# Mutating a nanobody against a GNAT acetyltransferase

The target, a GNAT-family acetyltransferase from the Terrabacteria group: MKLEMREDRAVLIDDEKVVAYCSFVEEKDVWMIEHTVVDEAYQGQGLAKKVFLKVVQEARKQGKKIVPICSYAIHQFEKDESLKDVLKG

The starting nanobody: QVQLVETGGGLVQAGGSLRLSCAASGNISSIDLMGWFRQAPGKQRELVAAITSGGLIFYADSVKGRFTISRDNTKGSVYLQMNSLKPEDTAVYYCAASVPVGGYRAELYWGRGTQVTVSS

Here is the predicted structure of the unmutated complex.
Amino acid sequence: MKLEMREDRAVLIDDEKVVAYCSFVEEKDVWMIEHTVVDEAYQGQGLAKKVFLKVVQEARKQGKKIVPICSYAIHQFEKDESLKDVLKG
Amino acid sequence: QVQLVETGGGLVQAGGSLRLSCAASGNISSIDLMGWFRQAPGKQRELVAAITSGGLIFYADSVKGRFTISRDNTKGSVYLQMNSLKPEDTAVYYCAASVPVGGYRAELYWGRGTQVTVSS
Repeated sequence: MKLEMREDRAVLIDDEKVVAYCSFVEEKDVWMIEHTVVDEAYQGQGLAKKVFLKVVQEARKQGKKIVPICSYAIHQFEKDESLKDVLKG
Repeated sequence: QVQLVETGGGLVQAGGSLRLSCAASGNISSIDLMGWFRQAPGKQRELVAAITSGGLIFYADSVKGRFTISRDNTKGSVYLQMNSLKPEDTAVYYCAASVPVGGYRAELYWGRGTQVTVSS
């Protein structure tokens, strides 16, 4: 599977099919993560975390801060203190 | 399905205070994040403050230290205490709530807005 960034999301691609993505809306210097989606046939393989962390990595690289909107992203930021550096605070 | 009703807006002099309230009704147990956005004439709507059901809090840089968000999860209510108000805080303030939908997606619900006007 290939993990790549697009303009508004991180995507995982398997045989030219997007099987997971994490999408955000940009407001000034803030990325609001609105969706984290995994294809039903690919669930249970940790793909949501892969696309989410790719967005986090890119936010760090670009100096952006994150506000989690979707439940997956909210949960990750609530449980993992190592993400605090990109959390909009 | 969630409905949001804002109260507490009004006219206040610079340096003054206002407290906004937002009451959610409907399926309030499913709400993850509640918060406040604002839109001034000719500007994009912007995040002011938000708070998750687990207590994680966010503020726009322009309001940090002056505004305080709080939440009552059992009532489905969110509050914004606005102190040291400036004319640039003049806007329509919208309550927002995020509700999970299938597959880790979220839907944002919006109130009708309440006008806050800060005179110099």

The site includes target strand residues M32, E34 to V37, V67 and P68, loop residues I69, C70 and L87 to G89, and helical residues A48, S71, Y72, I74, F77 and E78. All structures and outcomes here are computed rather than measured. Numbering is sequential along each chain, and mutations always belong to the binder.

## Y59S/Y104R

Problem: Y59 in CDR2 grazes target K88. Y104 in CDR3 contacts target T36, A48 and Y72, with a backbone hydrogen bond to T36. Is Y59S/Y104R predicted to retain less affinity than the parent sequence, the best design so far?

Solution: Yes, it retains less. S59 remains peripheral, while R104 keeps the backbone bond and Y72 but loses A48. Binder D61 also loses its salt bridge to target K88. Removing the ring at 104 may be responsible, though the mutations are not separated.

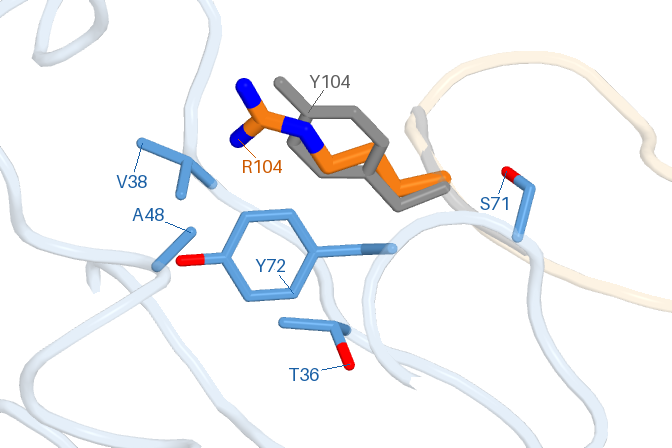
Y104R near target T36, A48 and Y72, with the old side chain gray, the new orange and target residues blue. Only one of the repeated predictions is pictured each time, with dashes for its possible hydrogen bonds; the text counts only contacts that most of the models share.

## F58T/S98R

Problem: F58 in CDR2 rests against target V67, P68, L87 and K88, and S98 in CDR3 hydrogen-bonds to the target's I69 backbone. How does F58T/S98R compare with the parent sequence in predicted affinity?

Solution: It falls far short, and no reliable binding arrangement emerges. Threonine may cover too little surface, or arginine may crowd the target loop.

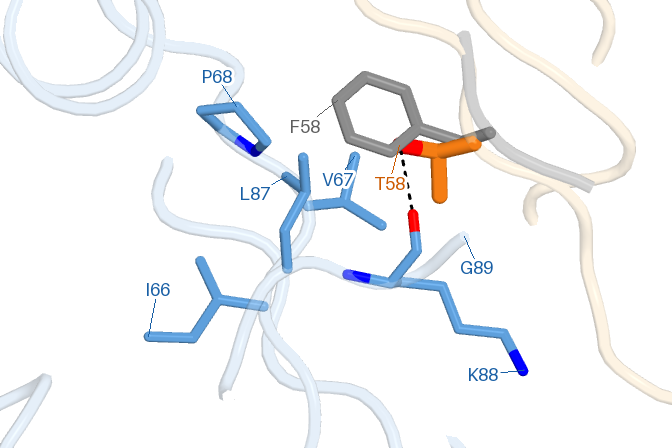
F58T near target V67, P68, L87 and K88.

## Y104W

Problem: Binder Y104 lies against target T36, A48 and Y72. Is Y104W expected to bind less well than the parent sequence?

Solution: No, about as well, and the parent stays. Tryptophan keeps the same partners and backbone bond, suggesting that either aromatic side chain suits this spot.

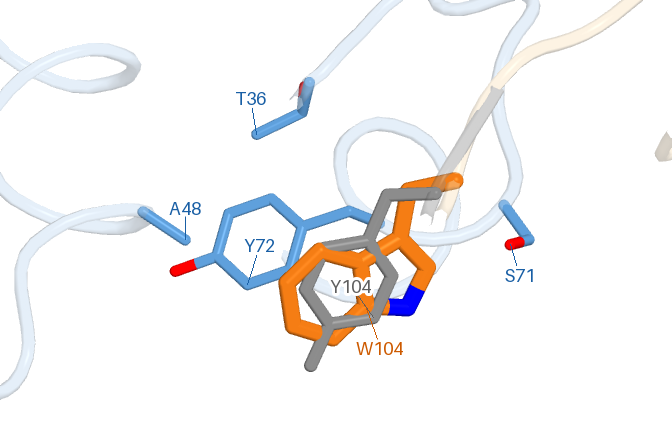
Y104W beside target T36, A48 and Y72.

## L56F/S98T

Problem: L56 in CDR2 touches target F77, E78 and L87, while binder S98 bonds to the target's I69 backbone. Does L56F/S98T retain less predicted affinity than the parent sequence?

Solution: Yes, far less. The candidate cannot be placed on the target with confidence. Both mutations add bulk, so either might overfill a close fit.

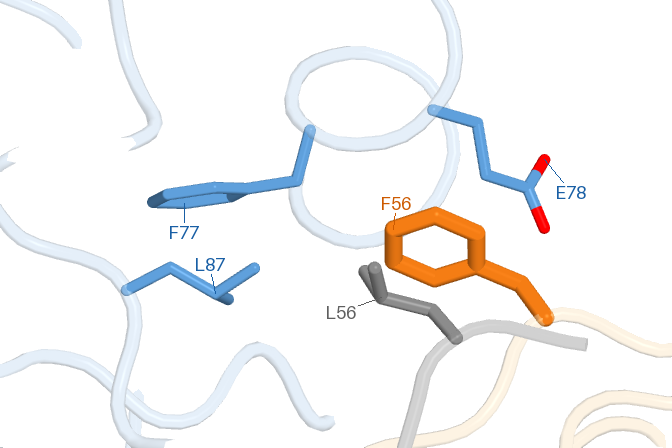
L56F beside target F77, E78 and L87.

## D32L/Y104W

Problem: D32 in CDR1 touches target I74, and binder Y104 meets target T36, A48 and Y72. How does the modelled affinity of D32L/Y104W compare with that of the parent sequence?

Solution: It is far higher, and both mutations carry forward. L32 reaches target C70 and S71 as well as I74, while W104 keeps tyrosine's partners. Since Y104W alone changes little, D32L probably supplies the gain, possibly in concert with it. Leucine can cover this largely nonpolar patch without the cost of burying a charge.

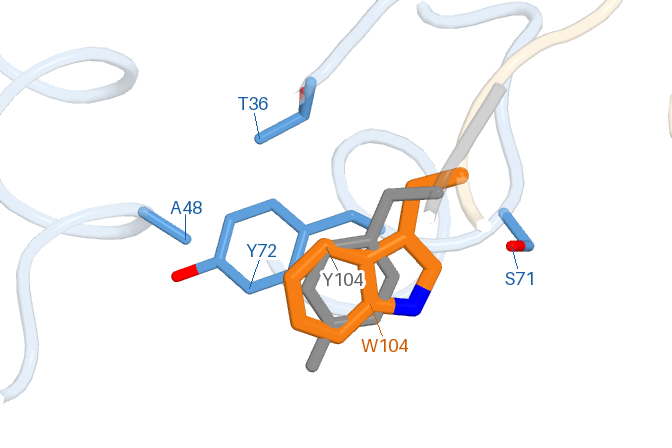
Y104W with target T36, A48, S71 and Y72.

## F58K/R105Q

Problem: Binder F58 now touches target P68 and L87, and R105 in CDR3 lies along target H35 and V37. Is F58K/R105Q predicted to bind less well than the parent sequence?

Solution: Yes, much less well. K58 trades P68 for target K65 and hydrogen-bonds to the L87 backbone. Q105 keeps arginine's partners and adds a hydrogen bond to H35. These bonds apparently cannot make up for the lost hydrophobic ring, the lost arginine, or both.

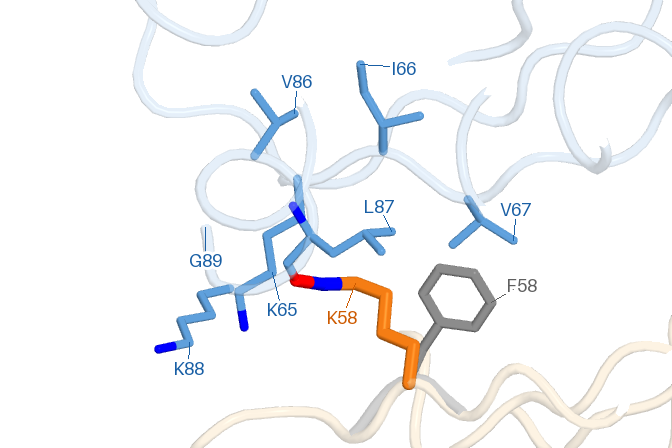
F58K near target K65, V67 and L87.

## L33E

Problem: L33 in CDR1 only brushes target V67 and P68. Where does L33E stand against the parent sequence in predicted affinity?

Solution: It falls far below, with no dependable model of the complex. Even a lightly contacting position can matter: glutamate probably brings an unpaired charge too near a hydrophobic surface.

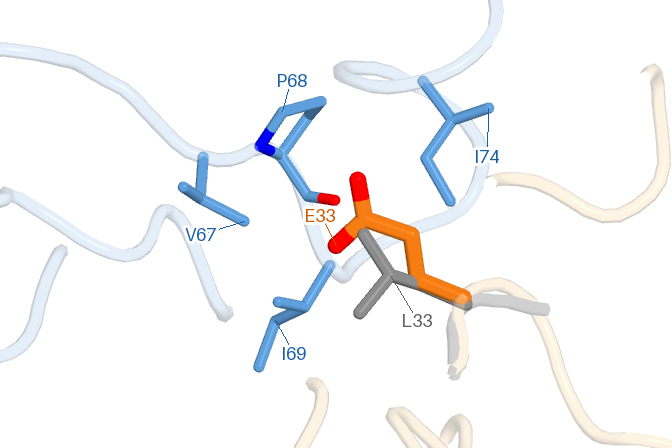
L33E laid onto the parent's pose, near target V67, P68, I69 and I74.

## R105F

Problem: Binder R105 contacts H35 and V37 on the target strand. Is R105F expected to retain less affinity than the parent sequence?

Solution: Yes, far less. Phenylalanine touches the same residues, but the flanking backbone hydrogen bonds disappear, from binder W104 to target T36 and from binder A106 to target E34. Arginine may help hold CDR3 in a shape that pairs with the strand.

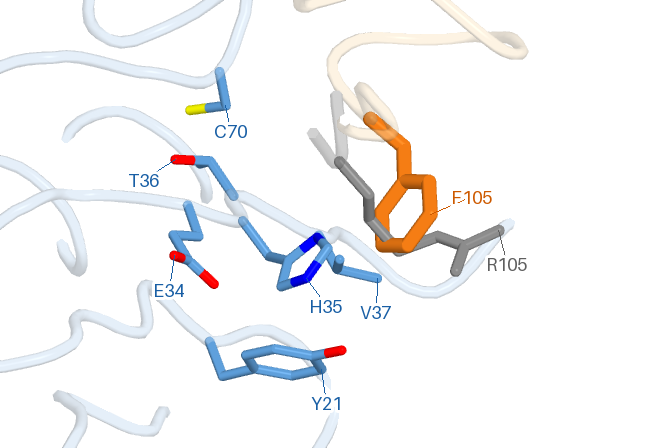
R105F alongside target E34, H35, T36 and V37.

## A106T/L108R

Problem: In CDR3, A106 pairs with the target's E34 backbone and touches target I69 and C70, while L108 meets target M32 and I69. Is A106T/L108R modelled to bind less well than the parent sequence?

Solution: Yes, by a wide margin. T106 keeps only C70, and R108 exchanges its hydrophobic contacts for a salt bridge to E34. Binder S98 also loses its bond to target I69. The charge pair seems a poor substitute for close packing and backbone bonding, though either mutation could be responsible.

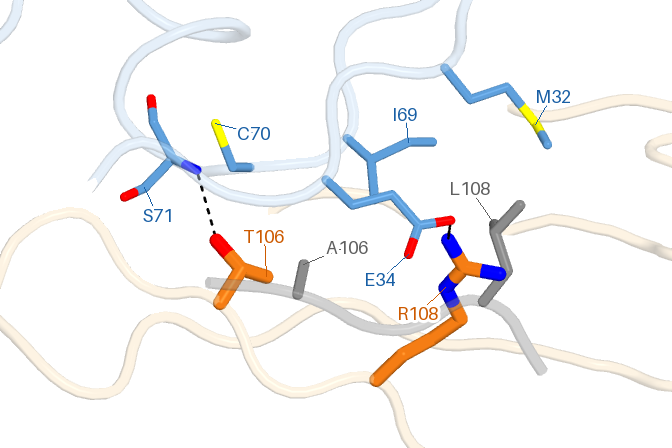
A106T/L108R near target M32, E34, I69 and C70.

## Y59H/V101I

Problem: Neither Y59 in CDR2 nor V101 in CDR3 touches the target consistently. How does Y59H/V101I compare with the parent sequence in computed affinity?

Solution: It outperforms the parent, and both mutations carry forward. H59 grazes target L87, K88 and G89, I101 grazes target H35, and binder L33 settles against target V67. These modest changes do not clearly explain the gain or show which mutation provides it.

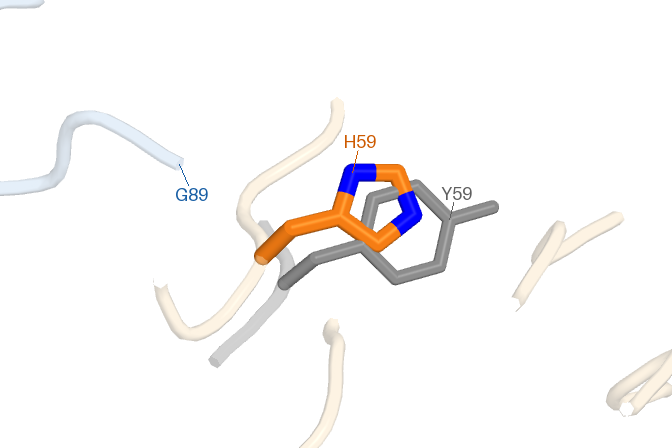
Y59H beside target G89.

## L108F

Problem: Binder L108 sits against target M32 and I69. Does L108F retain less predicted affinity than the parent sequence?

Solution: Yes, it retains less. Phenylalanine has the same partners, so the contacts leave the loss unexplained. Its rigid ring may fit less comfortably than leucine.

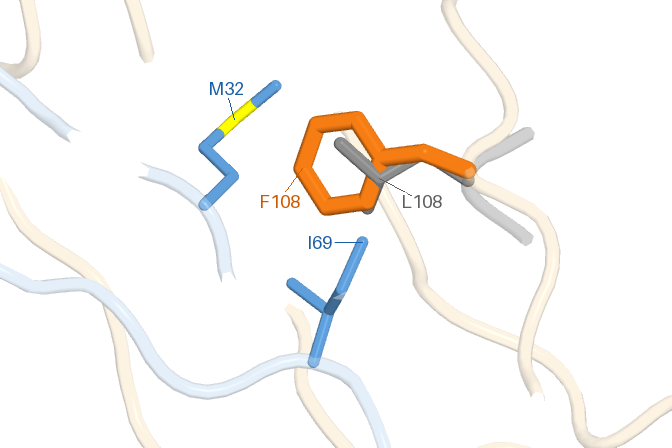
L108F against target M32 and I69.

## W104R

Problem: Binder W104 spans target T36, A48 and Y72. Is W104R expected to bind less well than the parent sequence?

Solution: Yes, far less well. Arginine preserves the backbone bond and contact with T36 and Y72, but again misses A48. With the mutation now isolated, the likely lesson is that a flexible, charged chain cannot fill this space as an aromatic ring does.

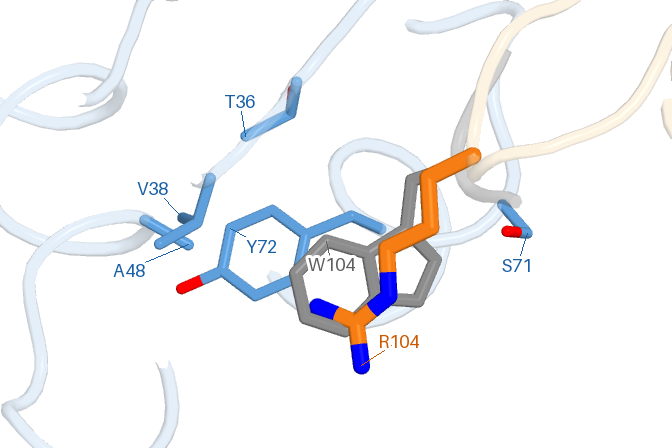
W104R near target T36, A48 and Y72.

## L33F/W104M

Problem: Binder L33 touches target V67, and binder W104 covers target T36, A48 and Y72. How does L33F/W104M fare against the parent sequence in predicted affinity?

Solution: It falls far short. F33 adds target I69, while M104 keeps the backbone bond but loses A48. This echoes arginine and suggests that hydrophobicity alone is insufficient at 104, although crowding by F33 could also contribute.

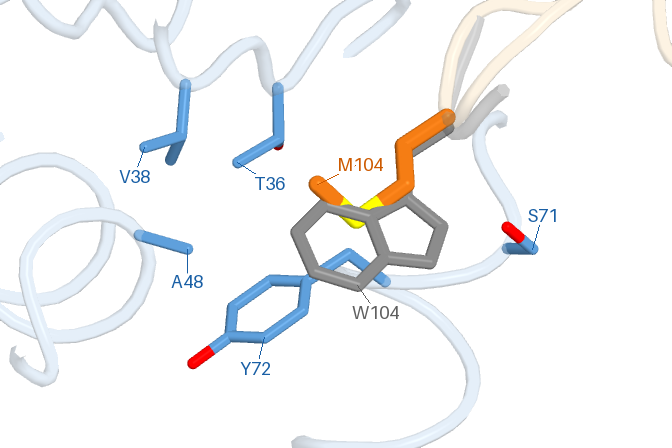
W104M near target T36, A48 and Y72.

## T52S/G103R

Problem: T52 in CDR2 touches target I74 and hydrogen-bonds to target E78, while G103 in CDR3 skims target S71. Is T52S/G103R predicted to retain less affinity than the parent sequence?

Solution: No, it retains about the same, and the parent stays. S52 loses I74 but keeps the E78 bond, and R103 merely brushes target T36. The hydroxyl may be what matters at 52, unless the mutations offset each other.

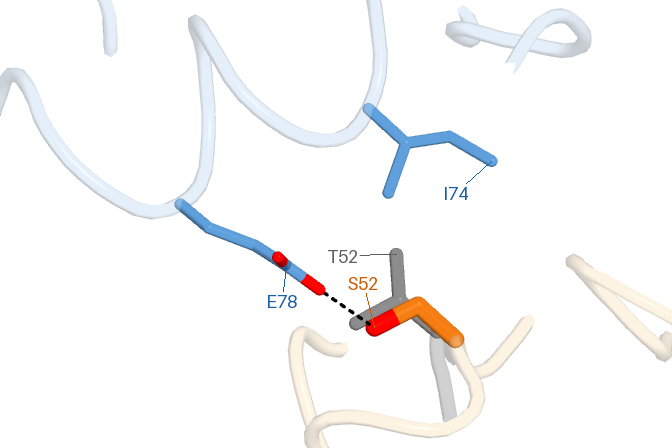
T52S beside target I74 and E78.

## F58M

Problem: Binder F58 rests on target P68 and L87. Is F58M expected to bind less well than the parent sequence?

Solution: No, it is predicted to bind better, and it carries forward. M58 keeps those partners and adds target V67 and K88, while binder L33 and L47 release V67. A flexible, uncharged chain may follow this surface more closely. Phenylalanine reaches the same residues in the starting design, however, so contacts are only a partial explanation.

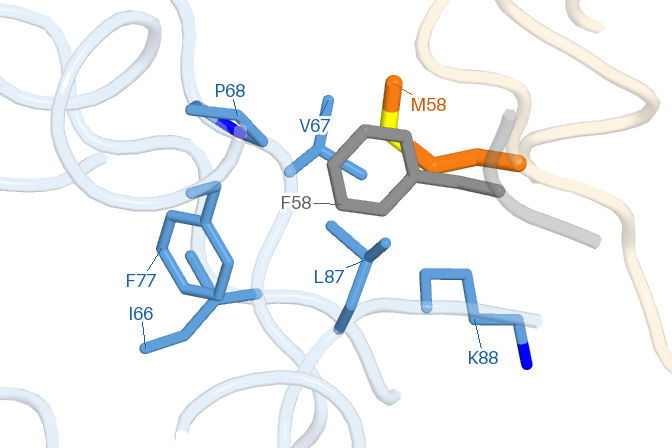
F58M among target V67, P68, L87 and K88.

## G103N

Problem: Binder G103 makes only glancing contact with target S71. How does G103N compare with the parent sequence in modelled affinity?

Solution: It matches closely, and the parent stays. Asparagine finds no lasting partner, which suggests that side chains here lie mostly outside the interface.

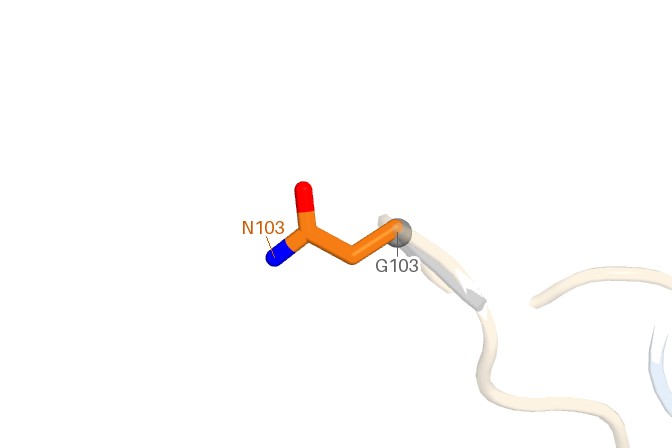
G103N, with no target residue close enough to be drawn.

## What this target wants from a binder

The best design carries D32L/F58M/Y59H/V101I/Y104W and is predicted to bind far better than the start: QVQLVETGGGLVQAGGSLRLSCAASGNISSILLMGWFRQAPGKQRELVAAITSGGLIMHADSVKGRFTISRDNTKGSVYLQMNSLKPEDTAVYYCAASVPIGGWRAELYWGRGTQVTVSS

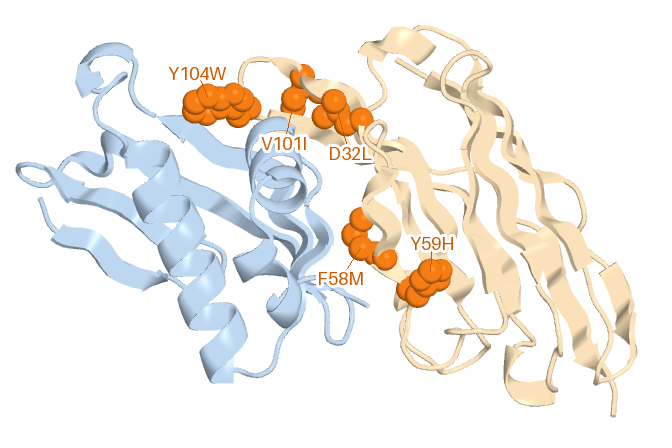
The final complex, with the target pale blue, the binder pale orange and side chains that differ from the start as orange spheres.

The predictions favor a CDR3 whose backbone pairs with target E34 and T36. That segment does best with tryptophan or tyrosine at binder 104, reaching target A48, and with arginine at 105 and leucine at 108. Binder S98 and A106, both small, fit against target I69. They and binder L56 seem worth keeping, although each is changed only alongside another mutation.

Elsewhere, the predictions favor leucine at binder 32 against target C70, S71 and I74, methionine at 58 across target V67, P68, L87 and K88, and probably a hydroxyl at 52 for target E78. Binder H59 and I101 help when introduced together, and position 103 appears tolerant.

They argue against charge at binder 33 or 104, phenylalanine at 105 or 108, and giving up hydrophobic contact or backbone pairing for a new side-chain hydrogen bond or salt bridge.